# Editing a minibinder against an antibiotic biosynthesis monooxygenase

The chemical problem here is a mixed surface. Greasy side chains that a binder could cover lie among acidic, basic and polar ones, so a binder must bury the first without leaving the second unsatisfied. The target is an antibiotic biosynthesis monooxygenase from *Marivivens*, possibly only one domain of it, and the binder is an 84-residue minibinder.

Nothing below was measured: the structures are models, and every verdict on binding is a prediction resting on a computed score of the interface.

Target sequence: MYKFIISIDCLPGTRGKILERAPEAQAATRAEEGCIQYDFFACTDKPDRLVFVETGVDQAAHDFHMEQQHTKDFIAYHEQFNEKLVFETINVASGE

Starting binder sequence: MSLKEIAEKVYDETLEKLEEEKGLSESDFDEDGVPTFGVVYEFMQYYQDLMEPYREELGVSYEEMRKMRKEITEERIERNRARR

Co-folded model of the target and the binder:
Amino acid sequence: MYKFIISIDCLPGTRGKILERAPEAQAATRAEEGCIQYDFFACTDKPDRLVFVETGVDQAAHDFHMEQQHTKDFIAYHEQFNEKLVFETINVASGE
Amino acid sequence: MSLKEIAEKVYDETLEKLEEEKGLSESDFDEDGVPTFGVVYEFMQYYQDLMEPYREELGVSYEEMRKMRKEITEERIERNRARR
């Protein structure tokens, strides 16, 4: 099982542009056989900050997800609005 | 150094950091010699972190920094295709 957290500080006023596409990205990713979680979260008091959480069954599921055209299109789309991006791999040992 | 010269240097440093920290192999690069989508978020994060002091010093926007990085990627793809 893998879990990633991707945190994005968006260029001012652009978070809504990413979130507008989030339902489509969620639907397409959640339809993939190995997807456990693919959820977007808007920070309640930082209007330019969002986070999405990606959980899948194994590395093969992640490889499949990253090969899909919808994934490539969404990355290209949100990147144009990124001021800062942080990618985190979640495991029990690193949490200590 | 110009923005482009700095960005080229940081691009190479980003690739070195990826290799050192993630253990990249030839399979982590596509047929055009650029990092595959399997490491794209790590590449974007490392490049941004390494570029940030220069971006602040030069007064360059995040949009301009990102466009320059993409320009370098496109130039490397075109160069590599011309050699095949």

The site combines a helical stretch of the target (Gln59 to Gln80) with a strand (Glu83 to Phe87), and Ile6 and Phe52 lie nearby. Each mutant was made from the baseline, the best design so far. The starting design was the first baseline, and its modelled placement on the target was too uncertain for its contacts to be read.

## E42Y + M44L + Q45I

This mutant changed three neighbors on the binder's helix 2, and predicted binding was reduced. The baseline stayed as it was. Neither design had a trustworthy pose, so no contact can explain the drop. The edits made the stretch less polar overall, but which of them mattered is unknown.

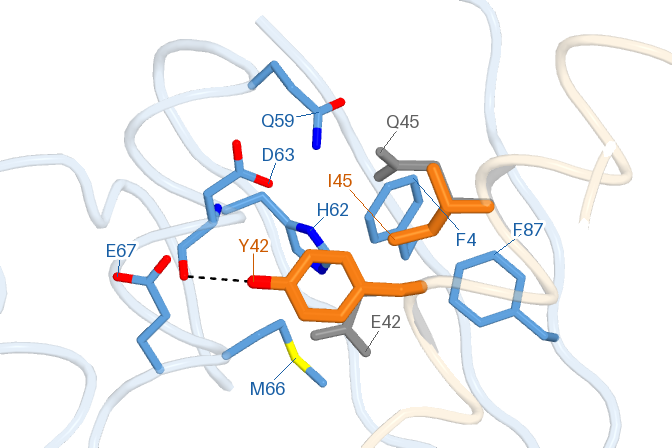
E42Y and Q45I, with the old binder laid onto the new pose: old side chains gray, new ones orange, and target residues, including Met66 and Phe87, blue. These views use one predicted model apiece and draw its polar contacts as dashes; a bond that most other predictions lack is treated as absent in the text.

## F37M + V40I

With one edit in the loop before helix 2 and one on the helix itself, predicted affinity increased, and this mutant became the baseline. It also had a readable pose. The binder's Met37 packed against the target's Met66 and Lys72, while Ile40 made only slight contact with Met66 and Ile75. A nonpolar side chain at 37 probably suits Met66, though the old contacts are unknown and the edits came as a pair.

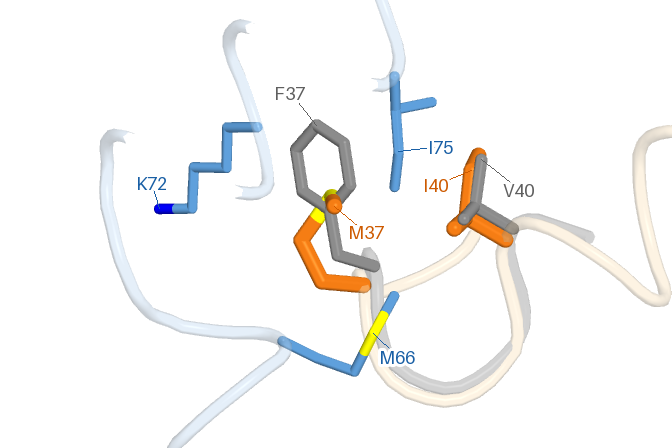
F37M and V40I beside the target's Met66, Lys72 and Ile75.

## M65I + R79E

Both edits fell on the binder's helix 3, and predicted binding was reduced, so the baseline was kept. Neither Met65 nor Arg79 had held a steady contact with the target, and the mutant's pose was too uncertain to read. The contacts therefore offer no explanation.

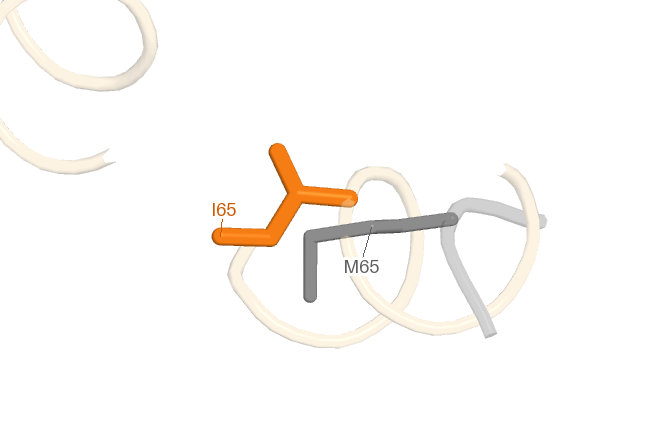
M65I on the binder's helix 3, with no target residue close enough to be drawn.

## P35V + E42P + Q48S

This mutant combined a loop edit with two on helix 2. Predicted affinity was higher, and the baseline moved to it. Residue 35 had no steady contact before or after, and residue 42 packed on the target's Phe87 both as Glu and as Pro. Gln48 had packed on Lys84 and hydrogen-bonded to the backbone of Leu85; Ser48 kept only a light touch on Glu83. Elsewhere, the binder's Tyr41 gained packing on Phe52. That gain may have outweighed the loss at 48, but no single edit can be credited.

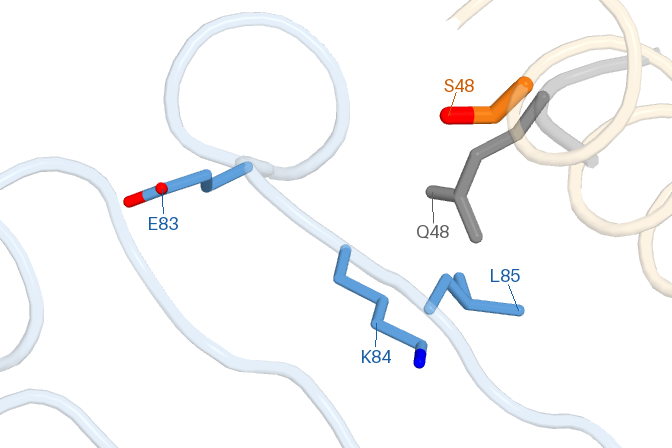
Q48S near the target's Glu83, Lys84 and Leu85.

## P42F + Q45I + Y62H

Predicted binding was much reduced by this trio, two on helix 2 and one on helix 3, and the baseline was retained. In it, Pro42 packed on the target's Phe87, Gln45 packed on Leu85 and Val86 and hydrogen-bonded to the backbone of Phe87, and Tyr62 packed on Glu83. The mutant had no reliable pose. One likely contributor is Ile45, whose side chain cannot form a hydrogen bond.

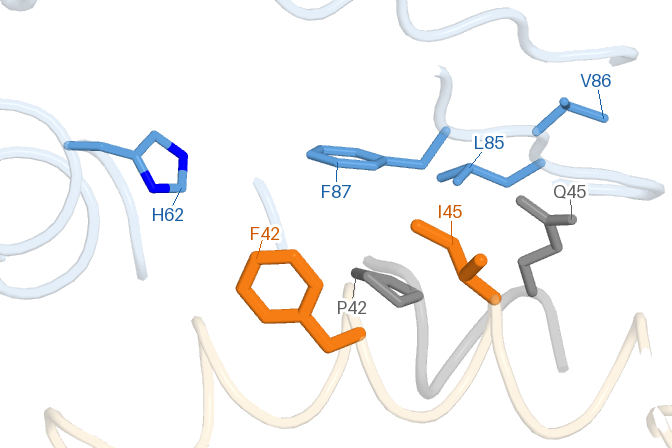
P42F and Q45I near the target's Leu85, Val86 and Phe87.

## K22L + D49I

Here a nonpolar residue replaced a charged one on helix 1 and another on helix 2. Predicted affinity decreased, and the baseline did not change. Lys22 had lightly touched the target's Phe87 and Thr89, and Asp49 had lightly touched Lys84; both contacts disappeared. Gln45 also lost its packing on Leu85. These losses fit the result, but the contacts at the edited positions were slight to begin with.

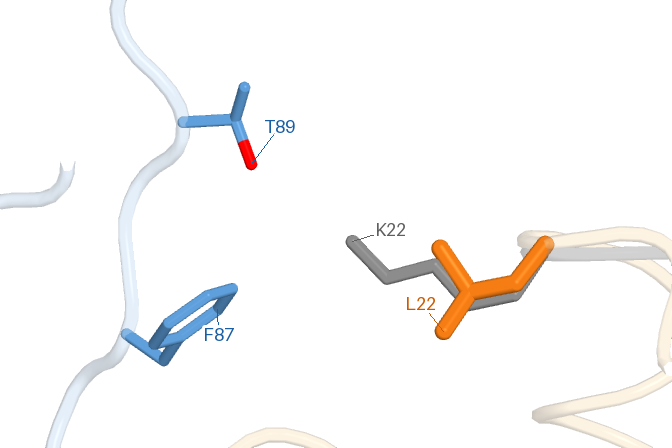
K22L near the target's Phe87 and Thr89.

## Y41M + Y62W

Replacing these two tyrosines, on helices 2 and 3, left predicted affinity far lower, so the baseline stood. Tyr41 had been a hub, packing on the target's Ile6, Phe52, Ile75, His78, Leu85 and Phe87 and hydrogen-bonding to His78. Tyr62 had packed on Glu83. No dependable pose remained. Met41 has neither the ring nor the hydroxyl of Tyr, which probably hurt, although Trp62 may share the blame.

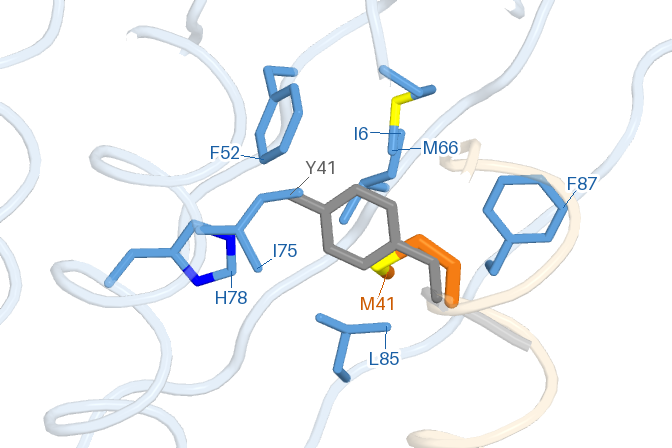
Y41M laid onto the earlier design's pose, among target residues including Phe52, His78 and Phe87.

## G38F + P42K + Q45A

One loop edit and two on helix 2 brought a large predicted loss of binding, and the baseline was unchanged. Gly38 had lightly touched the target's His62 and Met66, Pro42 had packed on Phe87, and Gln45 had packed on Leu85 and Val86 while hydrogen-bonding to the backbone of Phe87. The mutant's pose could not be trusted. Ala45 has no side-chain group to replace that hydrogen bond, a plausible part of the cause, but the three edits cannot be separated.

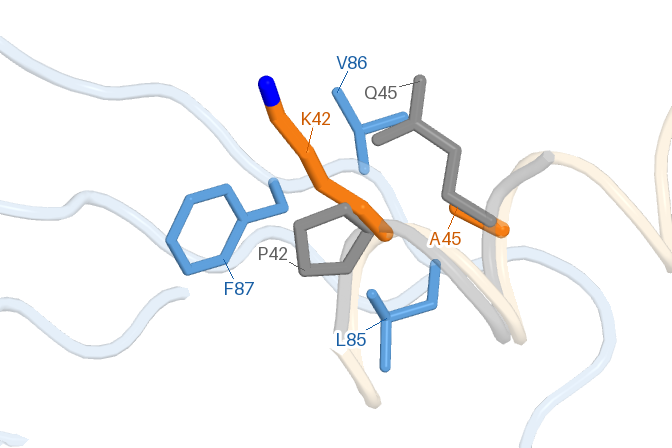
P42K and Q45A near the target's Leu85, Val86 and Phe87.

## M44Y + D49E

For this pair on helix 2, predicted binding was again much reduced, and the baseline remained. The contacts do not show why. Tyr44 still packed on the target's Glu79, as Met44 had, and the binder's Tyr62 even gained a hydrogen bond to Glu83. The only listed loss was Asp49's light touch on Lys84, which Glu49 did not keep.

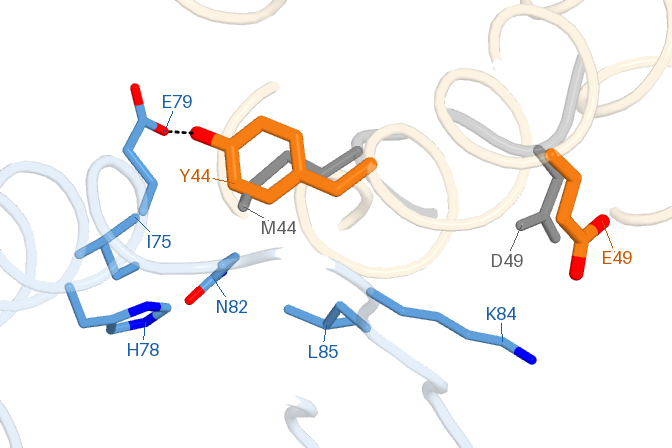
M44Y and D49E, with target residues including Glu79 and Lys84.

## Y62L + R66L + R69M

Three helix 3 residues became nonpolar, predicted affinity fell sharply, and the baseline carried over. Tyr62 had packed on the target's Glu83. Arg66 had packed on Glu79 and Gln80 and hydrogen-bonded to the backbone of both, and Arg69 had formed a salt bridge with Glu79. The new pose was unreliable. Losing two positive charges beside Glu79 probably contributed, since neither Leu nor Met can pair with an acid.

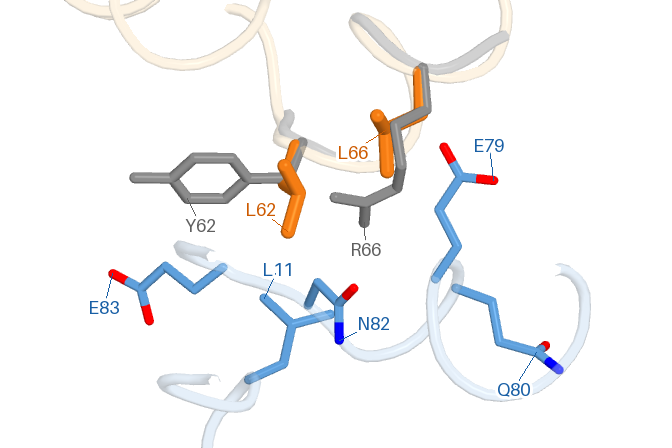
Y62L and R66L laid onto the earlier design's pose, near target residues including Glu79, Gln80 and Glu83.

## S48A + Y62K

This mutant, edited on helices 2 and 3, had far lower predicted affinity, and the baseline held. Ser48 had touched the target's Glu83 lightly, and Tyr62 had packed on the same residue. Lys62 could in principle attract that acid, but it lacks the ring of Tyr, and the pair left no confident placement. How much each edit contributed is unresolved.

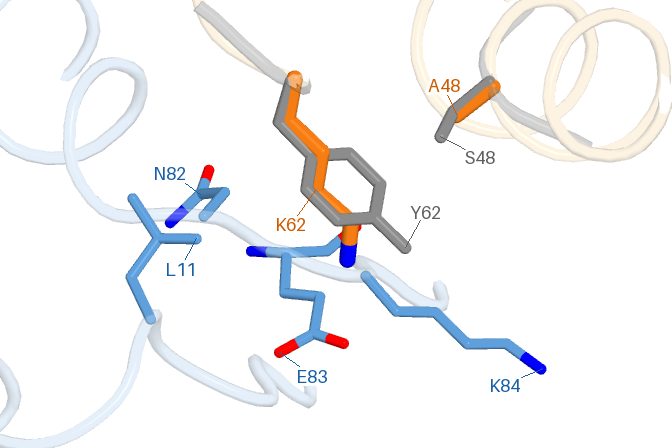
S48A and Y62K laid onto the earlier design's pose, near the target's Leu11, Asn82, Glu83 and Lys84.

## E19I + D49N

With these edits on helices 1 and 2, predicted binding improved, and the mutant became the new baseline. Residue 19 had no steady contact with the target before or after, and Asn49 lost the slight contact Asp49 had made with Lys84. The gain is not visible in the contacts, so its cause stays open.

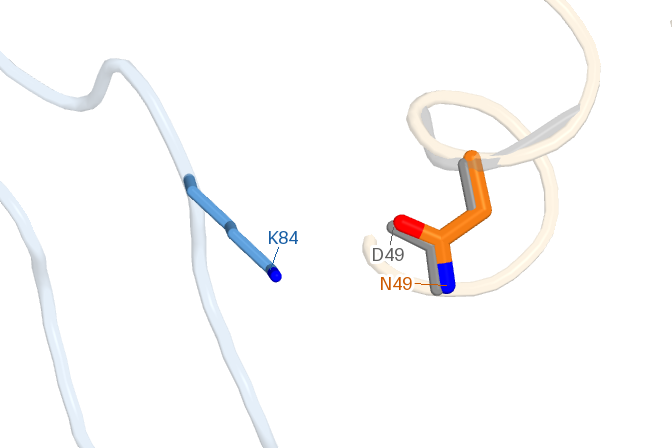
D49N near the target's Lys84.

## I40M + K70E

Predicted binding dropped heavily in this mutant, edited on helices 2 and 3, and the baseline was not replaced. Ile40 had only brushed the target's Met66 and Ile75, whereas Lys70 had formed a salt bridge with Glu79. Glu70 would bring a negative charge toward another one, a likely reason for the loss of a readable pose, though I40M was not tested apart.

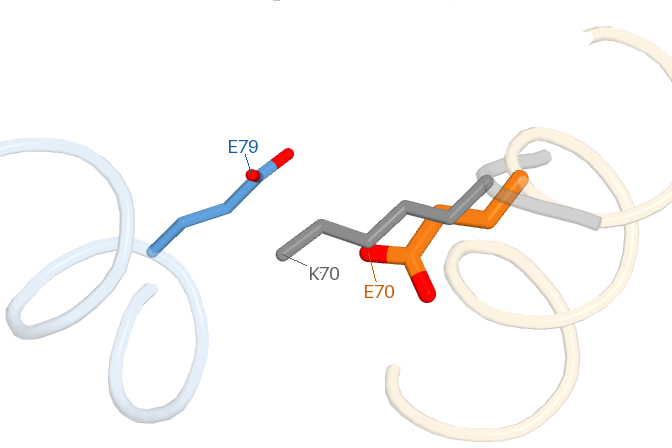
K70E near the target's Glu79.

## Y41H + R66F

The edits, on helices 2 and 3, left predicted affinity much lower, and the baseline was kept. Tyr41 had packed on the target's Ile6, Phe52, Ile75, His78, Leu85 and Phe87 and hydrogen-bonded to His78. Arg66 had packed on Glu79 and Gln80 and hydrogen-bonded to the backbone of both and of Asn82. The mutant had no clear pose. Phe66 cannot form side-chain hydrogen bonds, and His41 is smaller than Tyr; either change could have done harm.

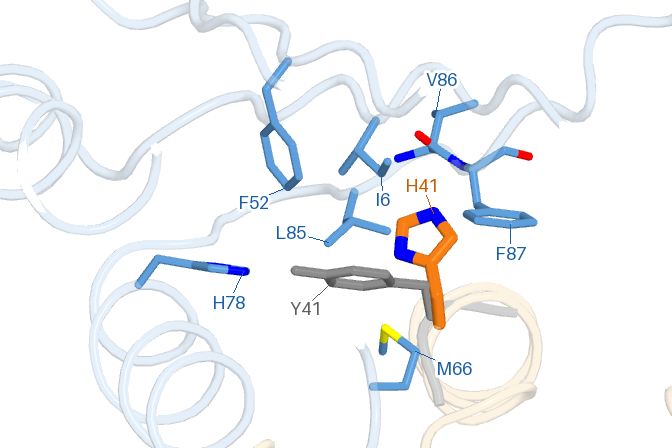
Y41H laid onto the earlier design's pose, among target residues including Phe52, His78 and Phe87.

## M37E + G38A

Two adjacent loop edits cost a great deal of predicted affinity, and the baseline persisted. Met37 had packed on the target's Met66 and Lys72, and Gly38 had lightly touched His62 and Met66. No trustworthy pose survived. A charged Glu is probably a poor partner for Met66, but the effect of G38A cannot be told apart from it.

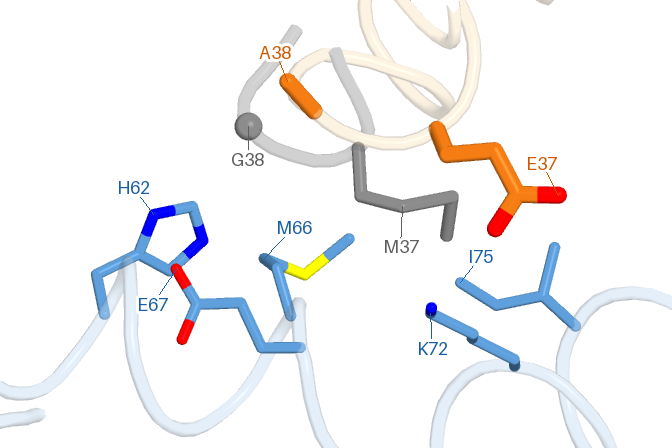
M37E and G38A near target residues including His62, Met66 and Lys72.

## G38S + Q45E

This mutant paired a loop edit with one on helix 2. Predicted affinity was higher, and it took over as the baseline. Ser38 exchanged Gly38's light touches on the target's His62 and Met66 for a hydrogen bond to Asp63. Glu45 kept the hydrogen bond to the backbone of Phe87 and packed on both Leu85 and Val86. Met37 also gained packing on Glu67 and Tyr41 on Met66, while Arg66 lost its hydrogen bond to the backbone of Asn82. The added polar contact at 38 may have helped, but the edits were not separated.

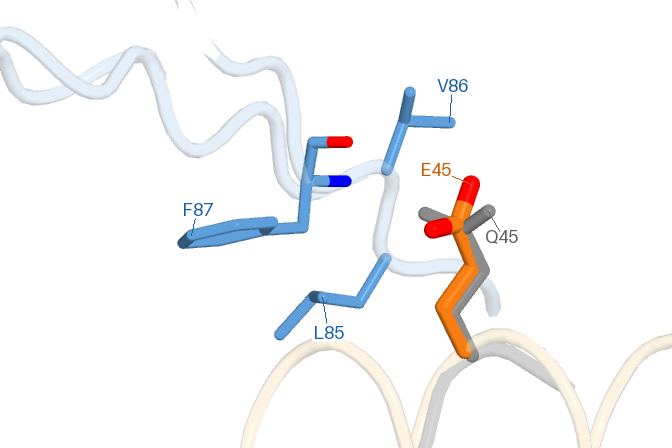
Q45E near the target's Leu85, Val86 and Phe87.

## N49D + K70R

Changing these residues on helices 2 and 3 reduced predicted binding, so the baseline stayed in place. On contacts alone this is surprising. Asp49 formed a salt bridge with the target's Lys84 where Asn49 had only touched it, Arg70 kept Lys70's salt bridge with Glu79, and Arg66 regained its hydrogen bond to the backbone of Asn82. The contacts do not account for the drop.

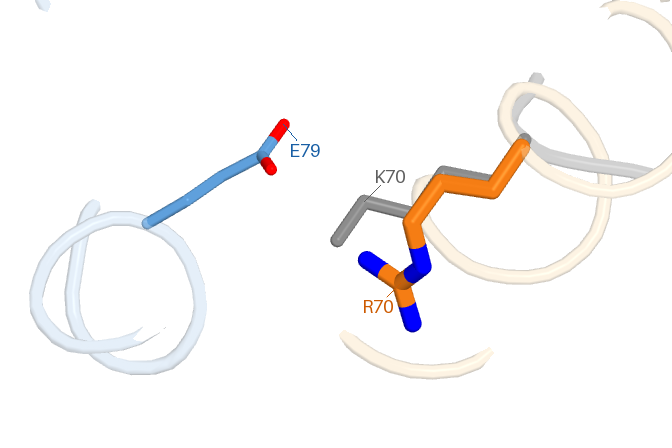
K70R near the target's Glu79.

## The overall best design

The best design overall was the G38S + Q45E mutant, which also carries F37M, V40I, P35V, E42P, Q48S, E19I and D49N. Its predicted affinity was far higher than the starting design's, and its modelled interface is confident.

Final binder sequence: MSLKEIAEKVYDETLEKLIEEKGLSESDFDEDGVVTMSVIYPFMEYYSNLMEPYREELGVSYEEMRKMRKEITEERIERNRARR

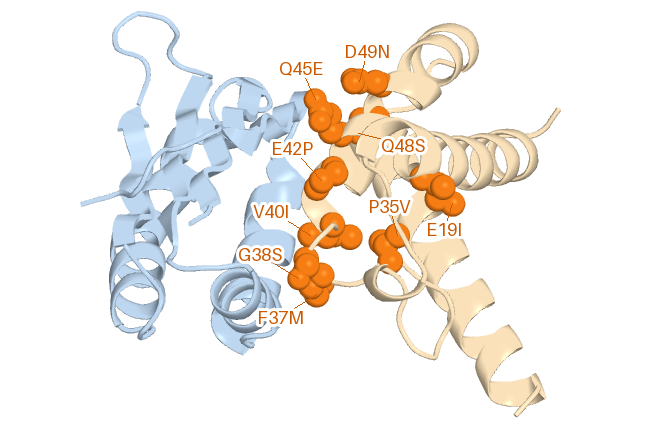
The whole final complex, with the target pale blue, the binder pale orange, and side chains that differ from the start shown as orange spheres.

## What this target wants from a binder

The predictions favor a Tyr at 41, in the middle of the target's greasy patch and hydrogen-bonded to His78; the mutants with Met or His there fared far worse. Beside it, they favor nonpolar Met37 against Met66, and Pro42 on Phe87. Position 45 appears to need a side chain that can both pack on Leu85 and Val86 and hydrogen-bond to the backbone of Phe87. Gln and Glu did this, while mutants with Ile or Ala lost out.

Around the target's Glu79, the predictions favor positive charge: Arg66, Arg69 and Lys70. Nonpolar replacements at 66 and 69, and an acid at 70, appeared only in mutants that fared far worse. Tyr62, against Glu83, is also best left alone, since His, Trp, Leu and Lys all came with large losses, though always alongside other edits.

Small residues look safest at 38, where Ser was favored and Phe and Ala were not, so size is not the whole story. At 49, Asn was favored over Asp even though Asp could pair with Lys84, a reminder that an extra contact does not guarantee a better prediction. Because every mutant combined edits, these are leanings rather than rules for single positions.